# Reshaping a nanobody against a glutathione S-transferase

The surface this nanobody covers on its target, a glutathione S-transferase from a Rhodospirillaceae bacterium, is a patchwork of helices and loops, with acidic side chains scattered among hydrophobic ones. All structures and binding outcomes here are computed predictions, not experimental measurements.

Target sequence: MTYRLYLSTNTYALTVQALMEDMGLDHELVWVDIFQDTPDEDLLKVSPHSRVPALNADGTVLFETGAIALWLAEQHGDGDYLIPPGDPRRGIFLQWFHYLATTLQPDVMMQFHPESYAADDATQARLREAAFGRLDKVFRTLDDALADGPWFFGDTITVLDFLLGMQATWPEIYPETIHAYPNLTRHQQALLERPSVQRVFGIHRETMRGNGEELVLAMEPAGW

Starting nanobody: QVQLVESGGGLVQAGGSLRLSCAASGSISSITVMGWYRQAPGKERELVAAINTYNGRTYYADSVKGRFTISRDNAKNTVYLQMNSLKPEDTAVYYCAAYDRRRRRSYWGQGTQVTVSS

Here is the predicted structure of the unmutated complex.
């Protein structure tokens, strides 16, 4: 299987990149700049909203980070990285999978991209403030879910931990810091100990420094 | 485009104080972090202090903790660096920087000289 991953620097796409590295999957990186005003023509062929990640798997194109992550775990993991159908824990796995995709991610989107929802600066500022209030509750809920951590399922890492881990790195989504959420902090520290994650973050941090994004790196949680 | 205008630099004796200002203008709605770098002759540029513009969280380099305070005035889109107990080692050109989250890039001021004499 030949994989081509479409990604931009320090986006949710590094979830898929880190998962593929952790699984030892060969892949090609197709770097696109989703932050430019004009959509990338090649990205539009594989991603209808010009968003990353998108994955080309021997001509089959997938988008949606969660779908890509779960599909890769089904193809390659020998039952690793997921809780399979038939397992009594499957319902809880699906619960948190959807929570990360349909509750956490929309509030993160509101925090980063209020311009997608309103044109005027005053309304954008109010939306961002509301997103902070919502994100505090979401992170407390996730912190409680990680109480017996470090992972959602204790000592068993799954795609859920990669889906959470990449978003949790961004300092702009916390009203204060990640350290207000001790179990989430422990989760991030455990994820950062993986060589695959260290390799992926190293690439993105080097690129961020080349792009002049050093200020945001200084604001990142301890252990980054 | 984002433009940053620094002011407040100058010459001061050791133990003295200065307050730097950085006013941001232009397309600033997606600026999420502002901060101050400094560069002394023959040295690498270093981040001195930073502030998150919407939640107020701050960062300080170890060399300035307890002596420097970064703050912001959102109504004026201005950040301040209060520099107290200045030392000759603080002598540098101080640059304001601002991070645009939407564009994933930083903007830089032209710099202001701070000279601390013995």
């Amino acid at each position: 299987m030949t994989y081509r991953l479409y990604l931009s620097t320090n986006t949710y796409a590094l979830t898929v990149q880190a998962l593929m590295e952790d699984m030892g999957l060969d892949h090609e990186l197709v770097w696109v700049d989703i932050f430019q005003d004009t959509p990338d023509e090649d990205l539009l062929k594989v991603s209808p909203h010009s968003r990353v990640p998108a994955l080309n798997a021997d001509g089959t194109v997938l988008f949606e980070t969660g779908a890509i992550a779960l599909w890769l775990a089904e193809q390659h993991g020998d039952g690793d990285y997921l809780i399979p159908p038939g397992d009594p824990r499957r319902g809880i796995f699906l619960q948190w999978f959807h929570y990360l995709a349909t509750t956490l991610q929309p509030d993160v989107m509101m925090q980063f991209h209020p311009e997608s929802y309103a044109a005027d600066d005053a309304t954008q500022a109010r939306l961002r403030e509301a997103a902070f209030g919502r994100l505090d509750k979401v992170f407390r809920t996730l912190d409680d879910a990680l109480a017996d951590g470090p992972w959602f399922f204790g000592d068993t890492i799954t795609v859920l931990d990669f889906l959470l881990g990449m978003q949790a790195t961004w300092p702009e989504i916390y009203p204060e810091t990640i350290h207000a959420y001790p179990n989430l902090t422990r989760h991030q520290q455990a994820l950062l100990e993986r060589p695959s994650v260290q390799r992926v973050f190293g690439i993105h941090r080097e690129t961020m420094r080349g792009n002049g994004e050093e200020l945001v790196l200084a604001m990142e949680p301890a252990g980054w | 485009q984002v433009q940053l205008v620094e002011s407040g630099g100058g010459l001061v004796q050791a133990g003295g104080s200065l307050r730097l200002s950085c006013a941001a203008s232009g397309s600033i709605s997606s600026i999420t972090v502002m901060g101050w770098y400094r560069q002394a002759p023959g040295k690498e540029r270093e981040l001195v202090a930073a502030i998150n513009t919407y939640n107020g969280r701050t960062y300080y380099a170890d060399s300035v903790k307890g002596r420097f305070t970064i703050s912001r005035d959102n109504a004026k889109n201005t950040v301040y660096l209060q520099m107290n107990s200045l030392k000759p080692e603080d002598t540098a050109v101080y640059y304001c920087a601002a991070y645009d989250r939407r564009r994933r890039r930083s903007y830089w001021g032209q710099g202001t000289q701070v000279t601390v004499s013995s």

Residues are numbered sequentially along each chain, not by an antibody scheme. The binder's CDR1 and CDR2 lie near the target's Phe132, Glu172 and Met219, while CDR3 spans from the target's Phe35 to Glu115 and Glu213. Each round modifies the parent, the best design so far, and is compared with it.

## Round 1: N52L

The binder's Asn52, in CDR2, only grazes the target's Glu172 and Met219. Replacing it with leucine is expected to help. Leu52 rests against the target's Pro171 and Met219, nonpolar neighbors that probably suit a hydrocarbon better than an amide. N52L is carried forward.

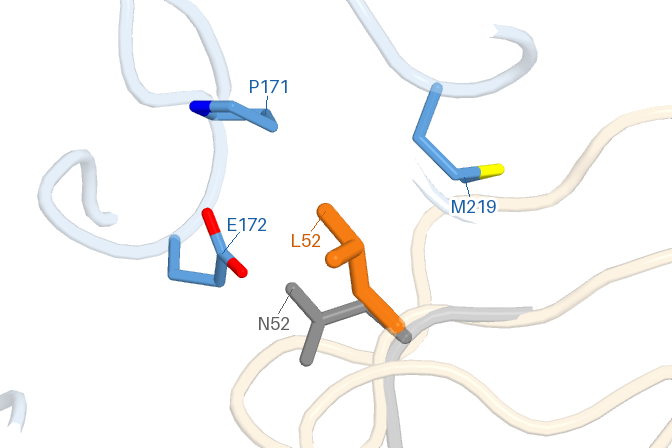
N52L beside Pro171, Glu172 and Met219, with the old side chain gray, the new one orange and target residues blue. The close-ups each come from a single predicted structure, whose polar contacts are dashed; the description keeps to bonds found in a majority of the models.

## Round 2: R103K

Arg103 in CDR3 forms a salt bridge with the target's Asp37. Lysine is predicted to be tolerated, with no real gain, so the parent stays. Lys103 loses the bridge and just brushes the target's Phe35, suggesting that this charge pair contributes little.

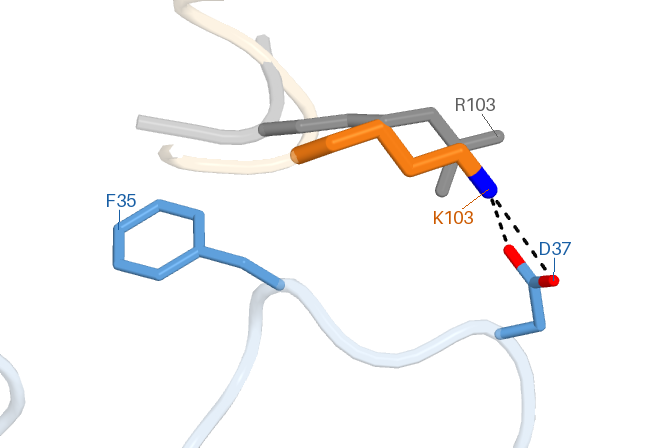
R103K near the target's Phe35 and Asp37.

## Round 3: T32Y/L52I

Thr32 in CDR1 hydrogen-bonds to the target's Glu172, and Leu52 contacts its Pro171 and Met219. The pair of substitutions is computed to be unfavorable. Tyr32 touches Glu172 without the hydrogen bond, and Ile52 keeps only Met219. Either loss could be responsible.

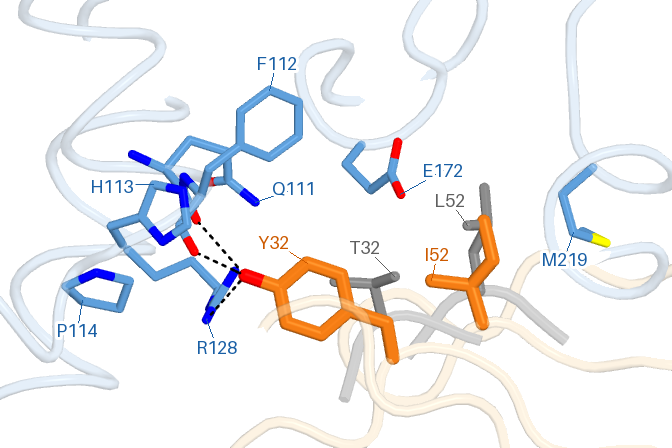
T32Y/L52I with the target's Phe112, Glu172 and Met219.

## Round 4: R102I/R103N

These CDR3 arginines form salt bridges with the target's Glu115 and Asp37, respectively. Exchanging both for neutral residues is expected to hurt. Ile102 still touches Glu115, but both bridges vanish, as does one from the binder's Arg101 to the target's Glu172. Since the Asp37 bridge seemed dispensable in round 2, the other losses or the reduced positive charge may matter more.

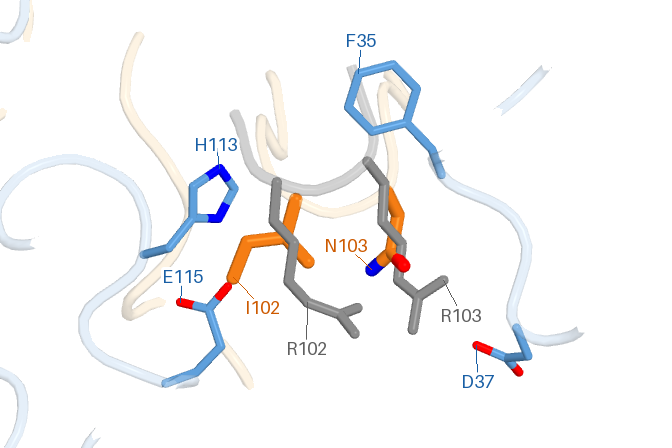
R102I/R103N near the target's Asp37 and Glu115.

## Round 5: Y99I

Tyr99 in CDR3 hydrogen-bonds to the target's Glu213 and lies against Leu215 and Val216. Isoleucine here is predicted to be severely damaging. No reliable binding pose emerges, plausibly because a short, branched side chain supplies neither the ring's reach nor its hydroxyl.

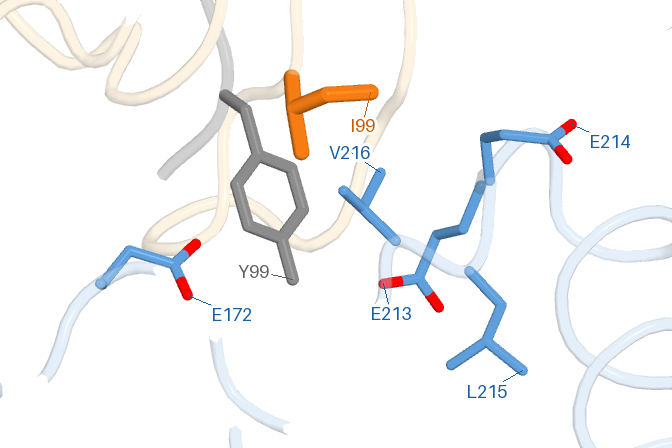
Y99I with the target's Glu213, Leu215 and Val216.

## Round 6: Y54D/R105L

Tyr54 in CDR2 leans on the target's Arg128, Phe132 and Glu172, while Arg105 in CDR3 skims its Asn211 and Gly212. Together, the substitutions are computed to be highly unfavorable, and the pose becomes uncertain. Aspartate may be unwelcome beside a phenyl ring and another acid, though R105L could share the blame.

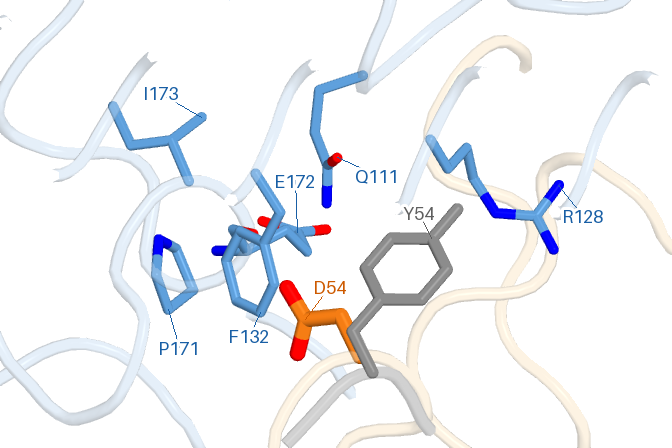
Y54D, overlaid on the parent's pose, with the target's Arg128, Phe132 and Glu172.

## Round 7: S29H

Ser29 in CDR1 hydrogen-bonds to the target's Gln124 and, through its own backbone, to Arg128. Histidine is expected to make little difference, and the parent is retained. His29 makes only glancing contact with the target's Asp121, Gln124 and Arg128, so the serine's bonds appear inessential.

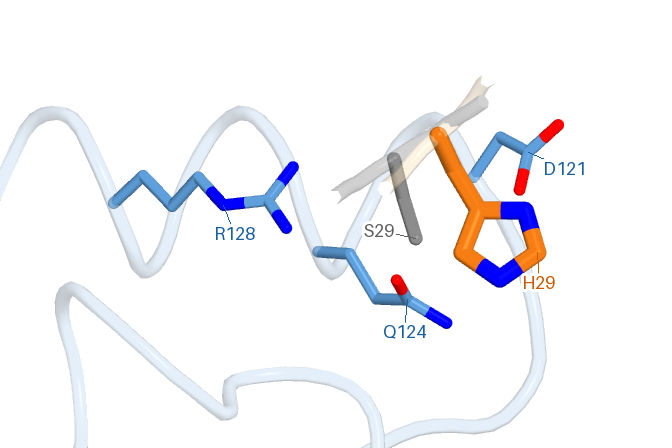
S29H near the target's Asp121, Gln124 and Arg128.

## Round 8: N55G/Y99R

Asn55 in CDR2 hydrogen-bonds to the target's backbone from Tyr174 to Glu176, and Tyr99 engages its Glu213, Leu215 and Val216. This combination is expected to hurt badly, leaving no dependable pose. Round 5 makes the loss of Tyr99 the likelier cause, although N55G is not tested alone.

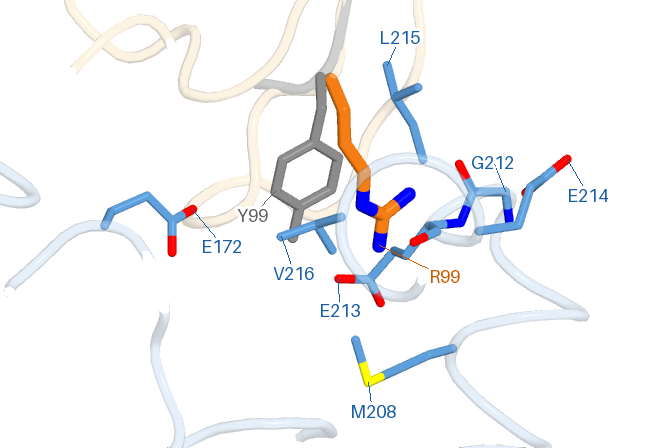
Y99R, overlaid on the parent's pose, with the target's Glu213, Leu215 and Val216.

## Round 9: N55G/G56P

Asn55 again gives up its bonds to the target's backbone, this time alongside Gly56, which has no lasting target contact. The pair is predicted to be advantageous. Pro56 settles against the target's Pro175 and Glu176, and the binder's Arg57 gains a hydrogen bond to the backbone of the target's Glu220. Flexible glycine beside rigid proline may shape a better-fitting turn. Both substitutions join the parent.

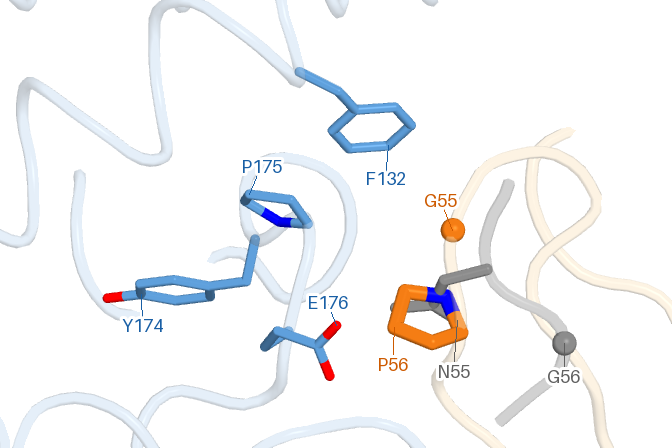
N55G/G56P with the target's Phe132, Pro175 and Glu176.

## Round 10: R101P/R104S

In CDR3, Arg101 touches the target's Phe112 and pairs with Glu172. Arg104 hydrogen-bonds to the backbone of the target's Thr9 and Asn10 and contacts Phe35 and Glu213. Replacing both is computed to be strongly unfavorable. No credible pose remains, perhaps because two long cationic anchors disappear at once, and proline may also distort the loop.

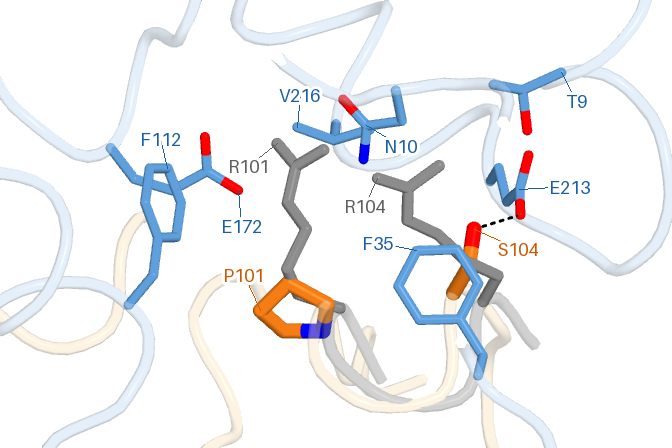
R101P/R104S with the target's Thr9, Asn10, Phe112 and Glu172.

## Round 11: A50L/G55S

Both CDR2 residues make only faint contact, Ala50 with the target's Leu215 and Met219, and Gly55 with its Phe132. Enlarging them is predicted to be very damaging. Leu50 reaches the target's Leu217, Ala218 and Met219, and Ser55 meets Phe132, but the pose shifts and the binder's Thr32 loses its bond to Glu172. The extra bulk may push the binder out of register.

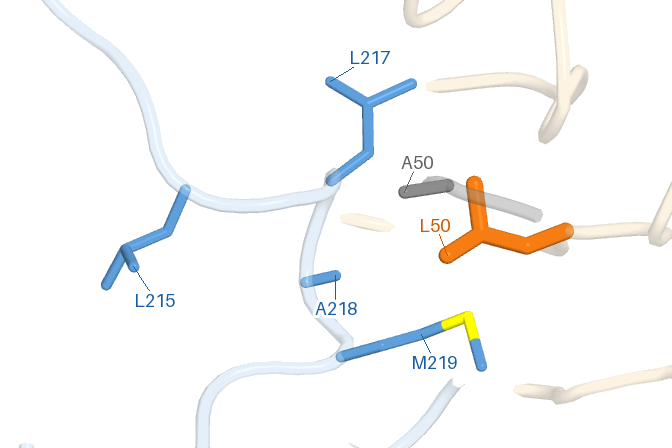
A50L among the target's Leu215, Leu217, Ala218 and Met219.

## Round 12: M34T/Y99W

Met34 in CDR1 has no stable target contact, whereas Tyr99 holds the target's Glu213, Leu215 and Val216. These substitutions are expected to hurt. Thr34 grazes Leu215, and Trp99 covers the same three residues as tyrosine but lacks the Glu213 hydrogen bond. A large ring seems to preserve part of tyrosine's role, though M34T clouds the comparison.

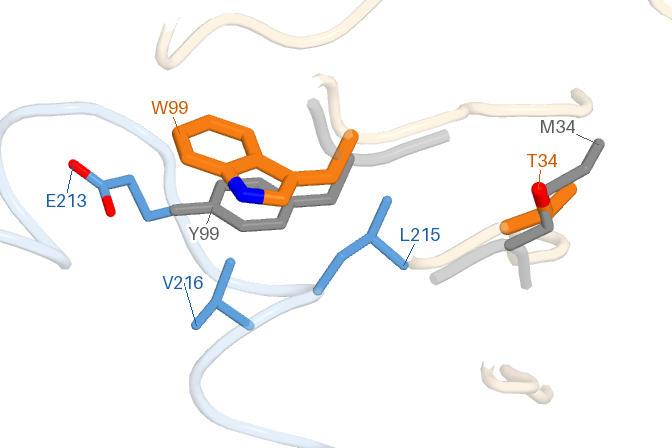
M34T/Y99W with the target's Glu213, Leu215 and Val216.

## Round 13: Y99N

Asparagine now replaces the tyrosine that bonds to the target's Glu213 and covers Leu215 and Val216. The change is computed to be deeply unfavorable. The pose shifts, Asn99 bonds to the backbone of the target's Val216 and Leu217, and the binder's Val33 leaves Leu215 and Val216. A small polar group apparently cannot maintain the original fit.

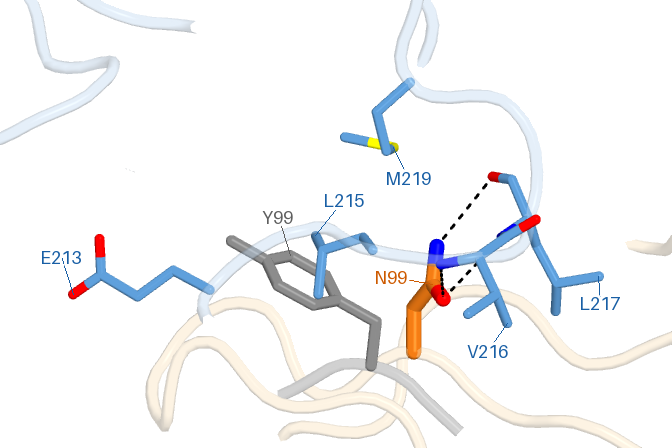
Y99N with the target's Glu213, Leu215, Val216 and Leu217.

## Round 14: Y59F/Y99F

Tyr59 in CDR2 rests on the target's Ala218, and Tyr99 bonds to its Glu213. Removing both hydroxyls is predicted to be highly damaging. Phe59 keeps Ala218, while Phe99 lies along the target's Glu214 to Leu217 and loses Glu213. That missing bond is a plausible cause, but Y59F may contribute, and the contacts do not explain why this variant fares worse than the tryptophan one.

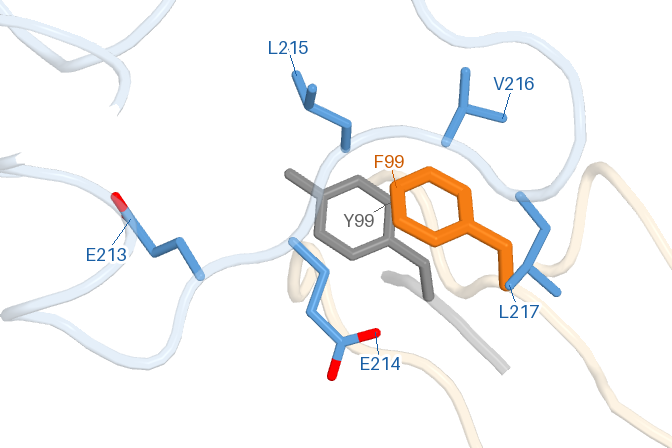
Y99F beside the target's Glu213 through Leu217.

## Round 15: Y54L/S106T

Tyr54 contacts the target's Arg128 and Phe132, and Ser106 in CDR3 hydrogen-bonds to the backbone of its Gly212. The pair is computed to be favorable. Leu54 keeps both neighbors and adds the target's Glu129, while Thr106 preserves the backbone bond. Elsewhere, the binder's Ser29 and Arg103 regain bonds to the target's Gln124 and Asp37. Leucine may nestle better against this helix, but neither substitution is isolated. Both are kept.

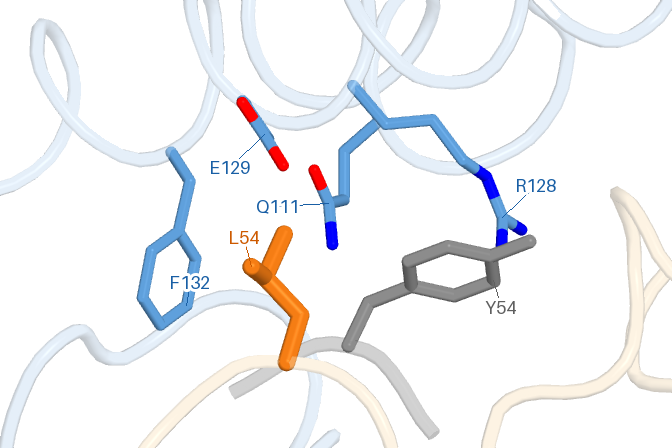
Y54L with the target's Arg128, Glu129 and Phe132.

## Round 16: L52H/R102K

Leu52 now touches the target's Glu172 and Met219, and Arg102 forms a salt bridge with its Glu115. Changing both is expected to hurt considerably. His52 keeps the same neighbors, but Lys102 loses the bridge, and the binder's Thr32 no longer bonds to Glu172. A polar ring may fit poorly at 52, or lysine may lack the reach needed at 102.

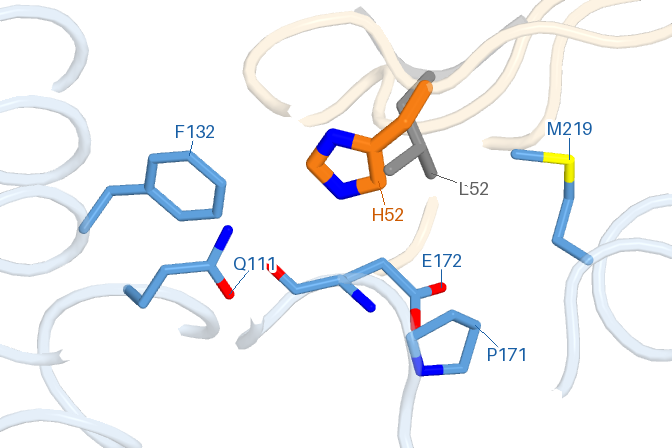
L52H with the target's Pro171, Glu172 and Met219.

## Round 17: R101Y

Arg101 lies against the target's Phe112 and pairs with Glu172. Tyrosine is predicted to be damaging. It contacts the target's Phe112 and His113 but cannot form the salt bridge, suggesting that charge matters more here than added aromatic contact.

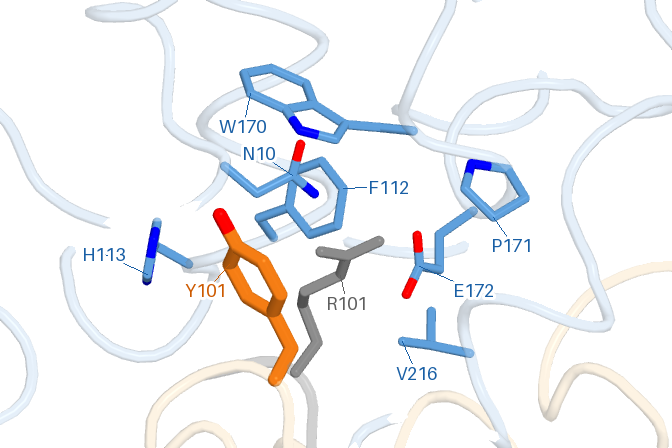
R101Y with the target's Phe112, His113 and Glu172.

## What this target wants

The best design is the one from round 15, carrying N52L/Y54L/N55G/G56P/S106T. It is predicted to bind far better than the starting nanobody, with a confidently modelled interface.

Final nanobody: QVQLVESGGGLVQAGGSLRLSCAASGSISSITVMGWYRQAPGKERELVAAILTLGPRTYYADSVKGRFTISRDNAKNTVYLQMNSLKPEDTAVYYCAAYDRRRRRTYWGQGTQVTVSS

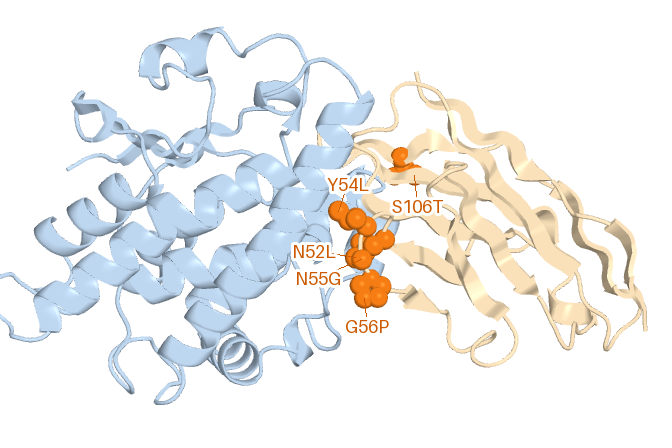
The final complex, with the target pale blue, the binder pale orange and side chains that differ from the start as orange spheres.

The predictions favor tyrosine at binder position 99, where the ring covers the target's Leu215 and Val216 and the hydroxyl reaches Glu213. Every variant that replaces it fares worse. They also favor keeping arginines at 101, 102 and 104, facing the target's Glu172, Glu115 and Glu213, though only Arg101 is tested alone. Positions 29 and 103 appear more forgiving.

In CDR2, the predictions favor leucine at 52 against the target's Met219 and, on evidence from paired substitutions, leucine at 54 against Phe132 and a glycine-proline turn at 55 and 56. Small hydroxyl-bearing residues at 32 and 106 keep hydrogen bonds to the target's Glu172 and Gly212 backbone.

The changes to avoid are those that remove Tyr99 or the CDR3 salt bridges to Glu172 and Glu115 and, less certainly, those that put an acid at 54 or add bulk at 50 and 55.